A Minibinder Against a Bacterial TUDOR Domain

The surface covered by this helical minibinder consisted of a loop carrying a leucine and a phenylalanine, flanked by a strand and further loop residues rich in positive charge. It belonged to a bacterial hypervirulence associated protein TUDOR domain-containing protein.

Target sequence: MKAGDQVTFSETRGRMRVKYIGESKTAKTSKGSEVALTKDTEYQCTEKEYHSGLFVLMTVPSGERVRVKRSELQKI

Starting binder: SSSDSDEDAGHERILGIFKEVIAEVRKKKGPEAVAEKIKLAGESDAMFEIFNNGPKMSRDEVKAKVLKVLA

In silico complex, binder last:
């Protein structure tokens, strides 16, 4: 594979779609703000975020980071 | 930005301390007992709060709290 081909790959290929299946709640971010986590809402996280920790630290569409339990996410 | 890097580093620091404690427990109690404790820790509200508050705590304080949850 040539290096030019590798430049066309986006790191977003490592992202997965997940559905929040836990109770709807207000989650605190590390910046002190609150983000609503609503049951059955779709989010995205990287494969690293989903697999590499005890808890999933995912980036919501607002750009903020929120921690959730892996059992609260369902892979789509 | 530096704020994003700080948050990732903080999360990884707390996770690293957790893994150190798990390694000690595994040595004493074996891998099967540790697997159960890890499963319970991932659902533990106490552990969840340690990760949330960990950036404000010293390494020794984090380790002591993790040990208490995993005891």

All structures were predicted, and every outcome came from comparing computed interfaces rather than from measurement. Swaps always refer to the binder, and each design was built from and compared with the current lead, initially the starting sequence.

The first design combined Met47Tyr and Phe48Met in the third helix. Met47 had rested against target Leu54 and Phe55, and Phe48 against target Phe55, Arg67, Val68 and Lys69. The modelled interface deteriorated sharply. No reliable placement emerged, perhaps because neighbouring hydrophobic contacts were reshaped together.

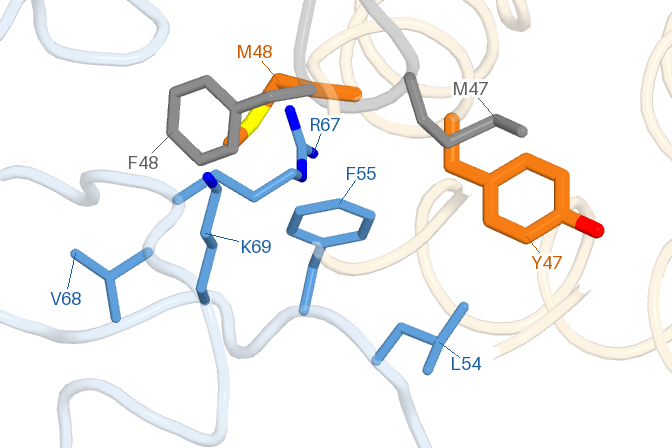
Phe48Met and Met47Tyr near target Leu54, Phe55 and Arg67, with old side chains gray, new ones orange and target residues blue. Each close-up shows one of several predicted models, with close polar atoms joined by dashes; the discussion ignores those that don't recur across predictions.

Asp8Gln, Phe48Glu and Asn52Glu came next. Besides the ring at 48, they replaced a salt bridge from Asp8 to target Arg65 and a hydrogen bond from Asn52 to target Arg67. The modelled interface deteriorated. Gln8 hydrogen-bonded to Arg65, and Glu48 and Glu52 formed salt bridges with Lys69 and Arg67 respectively, but binder Ala41 and Met47 lost target Leu54. The new charge pairs apparently could not repay the lost packing.

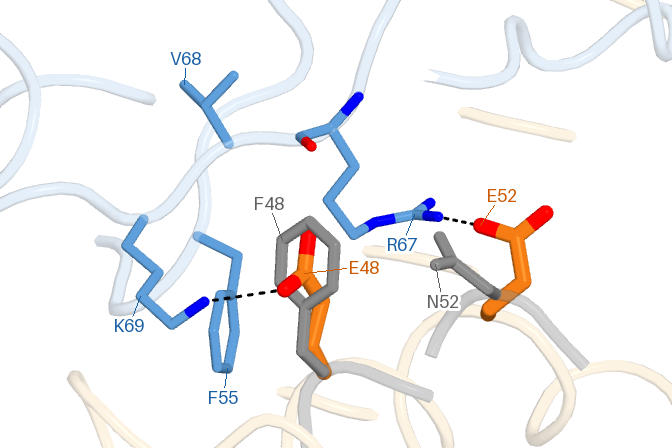
Phe48Glu and Asn52Glu beside target Phe55, Arg67 and Lys69.

In the first helix, Glu7Pro was paired with His11Gln. Glu7 had touched target Ser30 and Arg65, hydrogen-bonding to the serine, while His11 lay against target Leu57 and hydrogen-bonded to Arg67. The modelled interface improved greatly, making this the current lead. Pro7 kept both neighbours without the hydrogen bond, and Gln11 retained the histidine's contacts while adding a hydrogen bond to the target's Phe55 backbone. Proline may have steadied the helix start, or glutamine reached its partners more easily; their contributions were not separated.

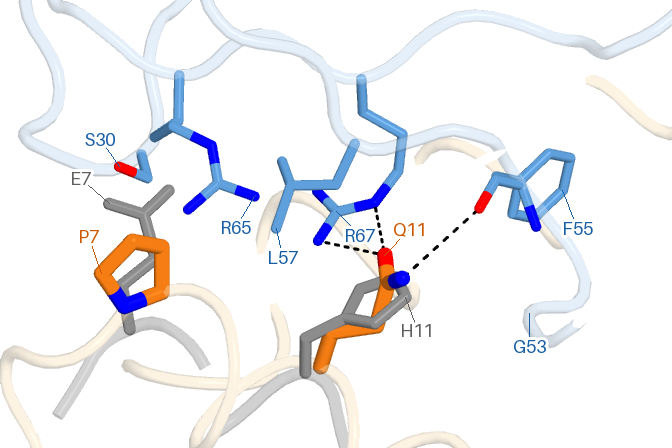
Glu7Pro and His11Gln with target Ser30, Phe55, Leu57, Arg65 and Arg67.

Asp8Glu and Phe48Met lengthened the acid paired with target Arg65 and replaced the ring lying across target Phe55 and Arg67 to Lys69. The result was a deterioration of the modelled interface. Both new residues kept the old partners, and binder Gln11 gained hydrogen bonds to target Ser52, so the contacts did not explain the decline.

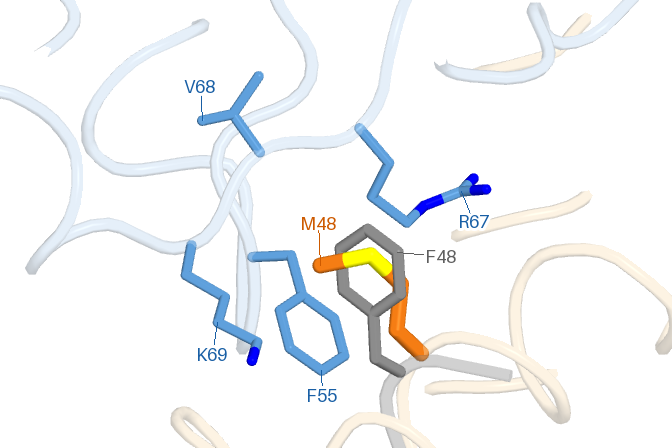
Phe48Met against target Phe55, Arg67, Val68 and Lys69.

Another design joined Asp8Glu, at the salt bridge to target Arg65, with Ser1Gly, at a terminus lacking lasting target contact. The modelled interface deteriorated. Gly1 stayed free, and Glu8 kept the bridge but approached target Glu49, suggesting repulsion between the acids.

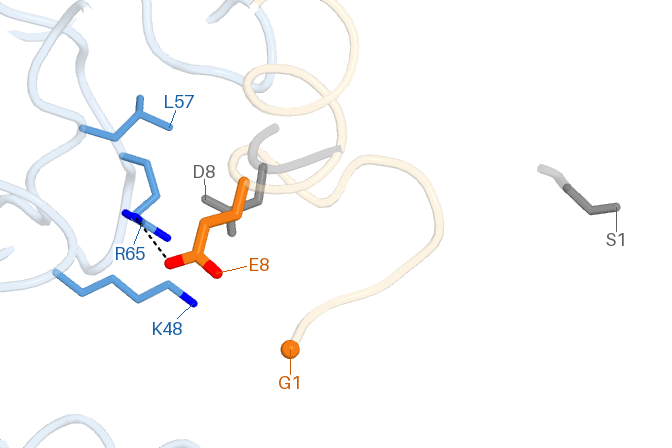
Asp8Glu and Ser1Gly, with target Lys48, Leu57 and Arg65.

Lys27Arg, Ile38Tyr and Gly42Ala altered more peripheral positions. Lys27 had no regular target partner; in the second helix, Ile38 grazed target Leu54, and Gly42 grazed Leu54, Phe55 and Lys69. Here the modelled interface improved, and the design became the current lead. Tyr38 settled against Leu54, while contacts at the other sites were unchanged. Fuller cover of the leucine plausibly helped, as might alanine's preference for helices, though neither swap was tested alone.

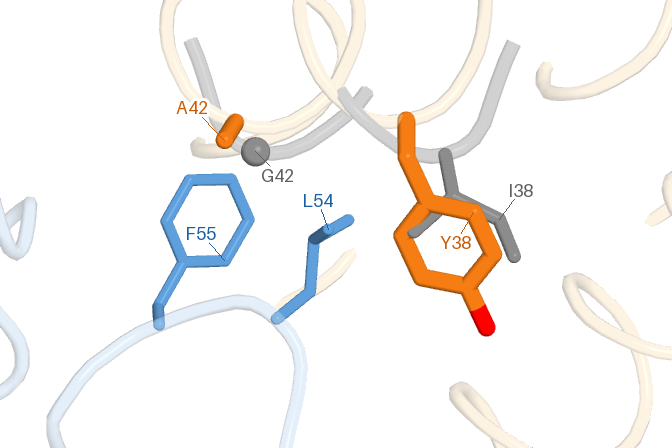
Ile38Tyr and Gly42Ala beside target Leu54 and Phe55.

Met47Phe, Phe51Trp and Asn52Gly followed. Met47 and Phe51 had both covered target Leu54 and Phe55, and Phe51 and Asn52 both met target Arg67. The modelled interface deteriorated severely, leaving the binder's position uncertain. Larger rings may have crowded the loop, and glycine may have loosened the helix.

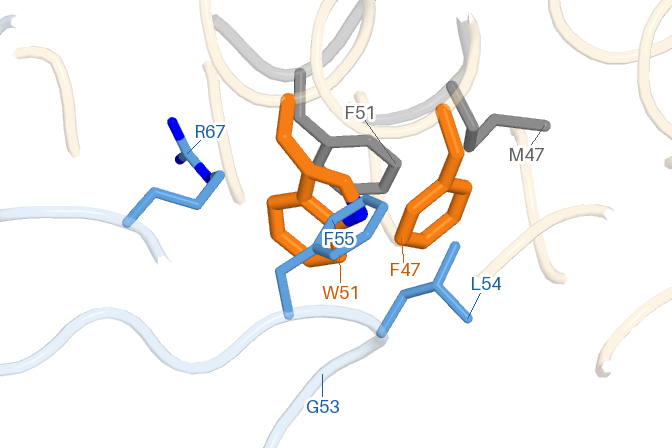
Phe51Trp and Met47Phe, overlaid on the earlier pose, near target Leu54, Phe55 and Arg67.

Asp45His and Phe48Arg replaced the acid bridging to target Lys69 and the ring beside it. A large deterioration of the modelled interface followed, with no dependable docking. Removing a negative charge and adding a positive one near target Arg67 and Lys69 probably introduced repulsion.

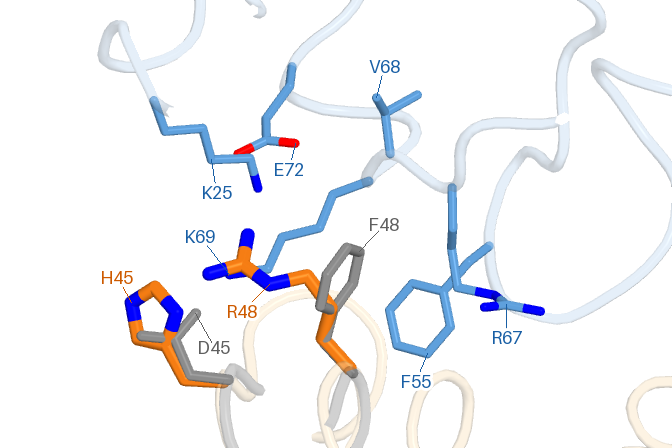
Phe48Arg and Asp45His, overlaid on the earlier pose, near target Lys25, Arg67 and Lys69.

Glu43Asp shortened a residue that made a backbone hydrogen bond with target Lys69 and another hydrogen bond with Ser71, while Phe48Pro removed the ring over target Phe55 and its neighbours. The modelled interface deteriorated markedly. The binder shifted: Asp43 only skimmed Lys69, Pro48 kept just Phe55 and Lys69, and binder Phe18 left target Leu54. Proline probably covered too little surface and may have distorted the helix.

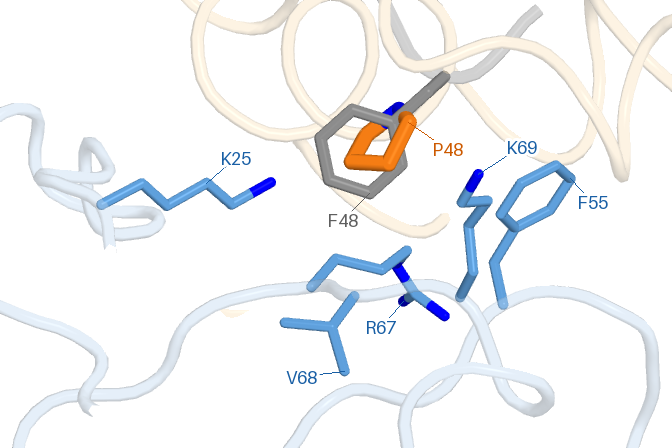
Phe48Pro with target Phe55, Arg67, Val68 and Lys69.

Asp8Asn, Tyr38Ile and Ala42Pro changed the partner of target Arg65, the ring against target Leu54 and an alanine at the interface's edge. The modelled interface deteriorated greatly, and no trustworthy arrangement was found. Isoleucine had been tolerated earlier, so suspicion fell more on the lost charge or on proline disrupting the second helix.

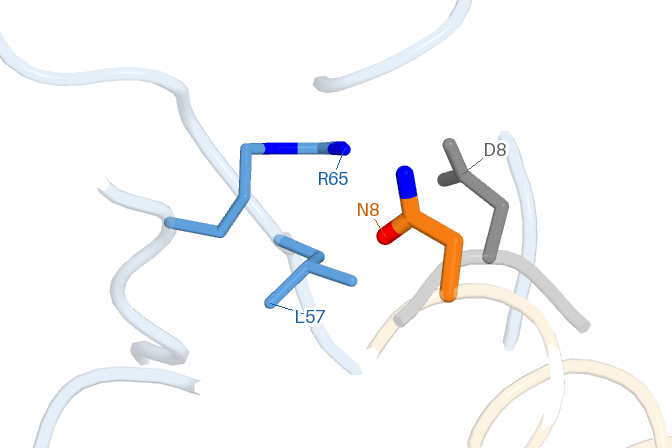
Asp8Asn, overlaid on the earlier pose, near target Leu57 and Arg65.

Ala42Asp and Phe48Arg put charges where alanine had brushed target Leu54, Phe55 and Lys69 and phenylalanine had lain across Phe55 and Arg67 to Lys69. Again the modelled interface deteriorated steeply. The complex could not be placed with confidence, possibly because charges beside a hydrophobic patch are costly to bury.

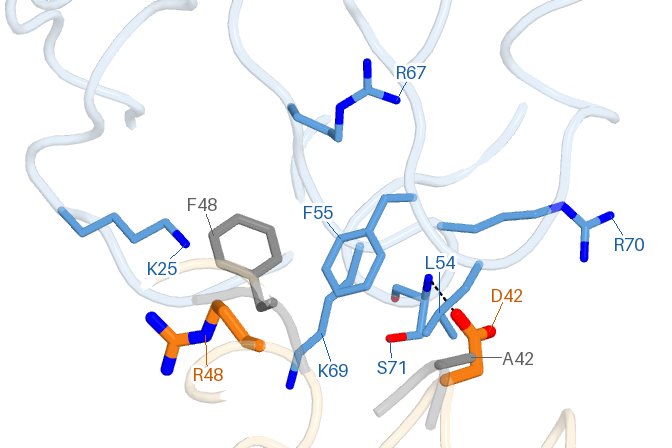
Phe48Arg and Ala42Asp near target Leu54, Phe55, Arg67 and Lys69.

Phe18Met, Met47Trp and Phe48Glu reworked the residues around the target's loop, where Phe18 touched Leu54, Phe48 touched Phe55, and Met47 touched both. The deterioration of the modelled interface was large. In a shifted pose, Met18 and Trp47 each reached both loop residues, but Glu48 had no lasting partner and binder Asp8 lost its bridge to target Arg65. Extra bulk at 47 apparently could not replace the ring at 48.

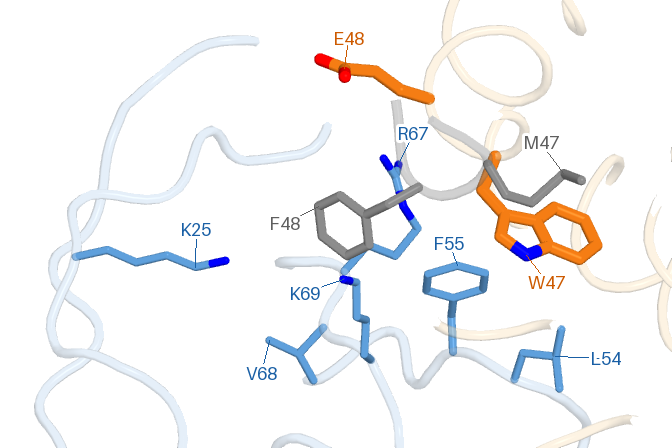
Phe48Glu and Met47Trp around target Leu54, Phe55 and Arg67.

Phe48Lys and Asn52Ser replaced residues that both met target Arg67, by packing and hydrogen bonding respectively. The modelled interface deteriorated drastically and yielded no convincing pose. Lysine likely suited the positive surroundings poorly, and serine may have been too short to reach the arginine.

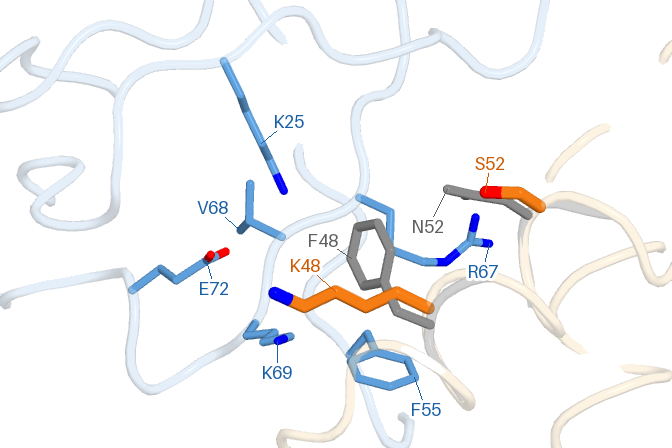
Phe48Lys and Asn52Ser, overlaid on the earlier pose, near target Phe55, Arg67 and Lys69.

Asp8Ile removed the acid facing target Arg65, and Ser44Gln enlarged a loop residue lightly touching target Phe55 and Lys69. Together they made the modelled interface deteriorate considerably. Ile8 leaned on target Leu57 and Arg65, Gln44 had no persistent contact, and binder Glu43 lost its hydrogen bonds to target Lys69 and Ser71. Nonpolar contact seemed a poor exchange for these polar links.

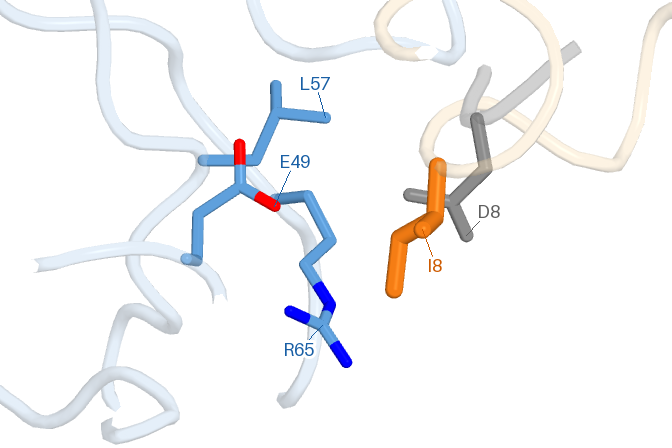
Asp8Ile near target Glu49, Leu57 and Arg65.

Leu15Tyr and Phe48Leu exchanged a leucine against target Gly53 for a ring, and the ring spanning target Phe55 and Arg67 to Lys69 for a leucine. The modelled interface deteriorated substantially. Tyr15 additionally reached target Leu54, but Leu48 lost Val68 and Lys69, suggesting that hydrophobicity without the ring's breadth was insufficient.

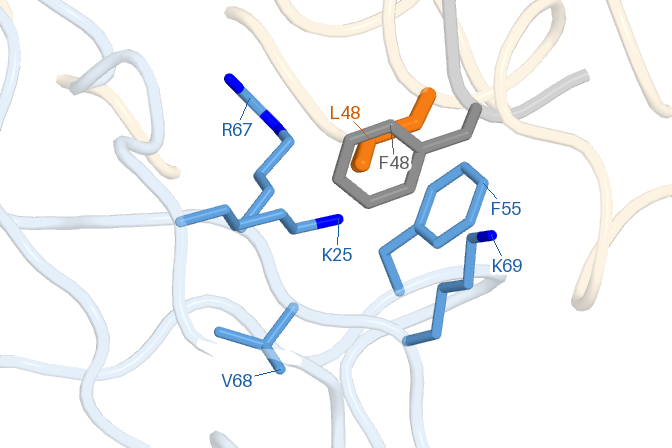
Phe48Leu beside target Phe55, Arg67, Val68 and Lys69.

Phe18Met and Asn52Asp altered a contact with target Leu54 and the hydrogen bond to target Arg67. The modelled interface deteriorated heavily, with no well-defined docking. An acid might have been expected to suit the arginine, and without dependable contacts the cause remained unclear.

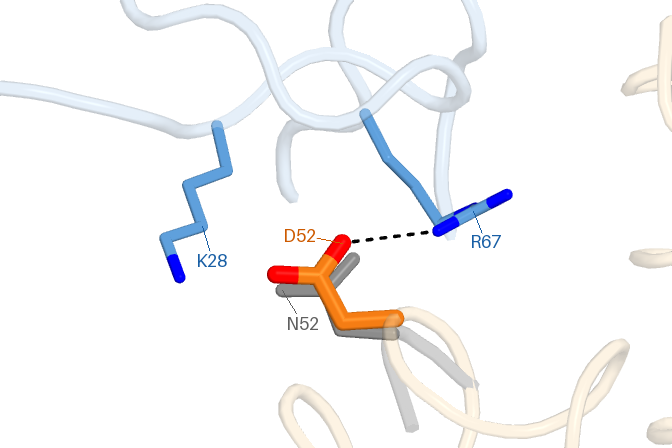
Asn52Asp with target Lys28 and Arg67.

Asp8Glu, Tyr38Arg and Lys65Arg changed the partner of target Arg65, the ring on target Leu54 and a fourth-helix lysine without regular target contact. The modelled interface deteriorated strongly. Glu8 kept its bridge but again neared target Glu49, Arg38 scarcely reached Leu54, and the binder's new Arg65 stayed unengaged. Binder Glu43 also lost target Ser71. Repulsion and thinner cover of the leucine may both have contributed.

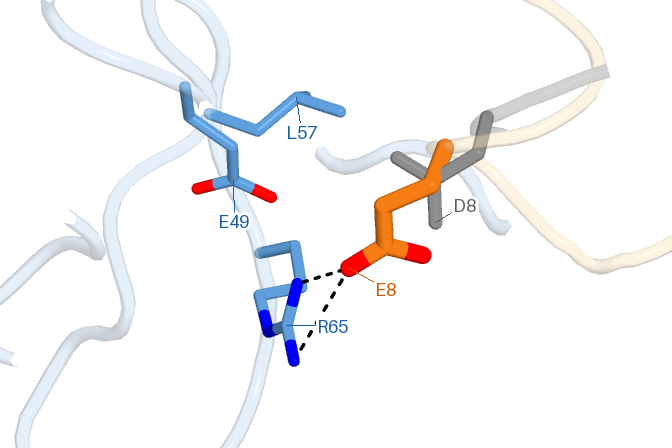
Asp8Glu near target Glu49, Leu57 and Arg65.

The best design overall therefore carried Glu7Pro, His11Gln, Lys27Arg, Ile38Tyr and Gly42Ala. Its interface was confidently predicted and much improved over the start, although Gln11's hydrogen bond to the target's Phe55 backbone did not appear consistently.

Final binder: SSSDSDPDAGQERILGIFKEVIAEVRRKKGPEAVAEKYKLAAESDAMFEIFNNGPKMSRDEVKAKVLKVLA

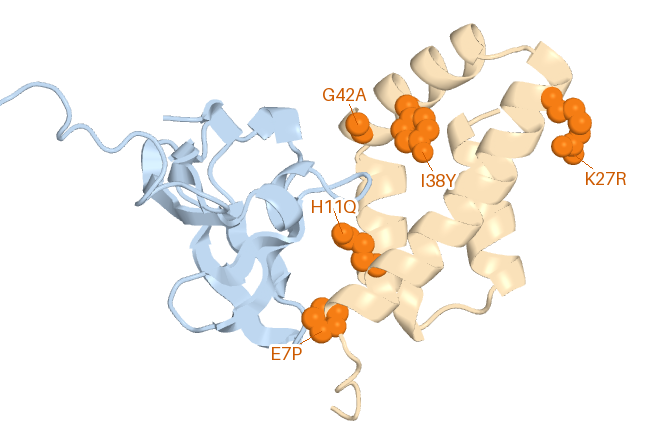
The final complex, with the target pale blue, the binder pale orange and side chains differing from the start as orange spheres.

The predictions favored a hydrophobic collar around target Gly53, Leu54 and Phe55, supplied by binder Leu15, Phe18, Tyr38, Ala41, Met47, Phe48 and Phe51. Position 48 appeared to need a broad aromatic ring extending across target Arg67 to Lys69: every design replacing it deteriorated, though always with accompanying swaps.

Around that collar, the models favored a short acid at binder position 8 for target Arg65, Asp45 for Lys69, Glu43 for Lys69 and Ser71, and the neutral amides Gln11 and Asn52 for Arg67. Pro7 against target Ser30 and a small alanine at 42 accompanied the gains. They argued against charges within the collar, bulkier residues at 47 and 51, proline at 42 or 48, and a longer acid at 8 that could approach target Glu49.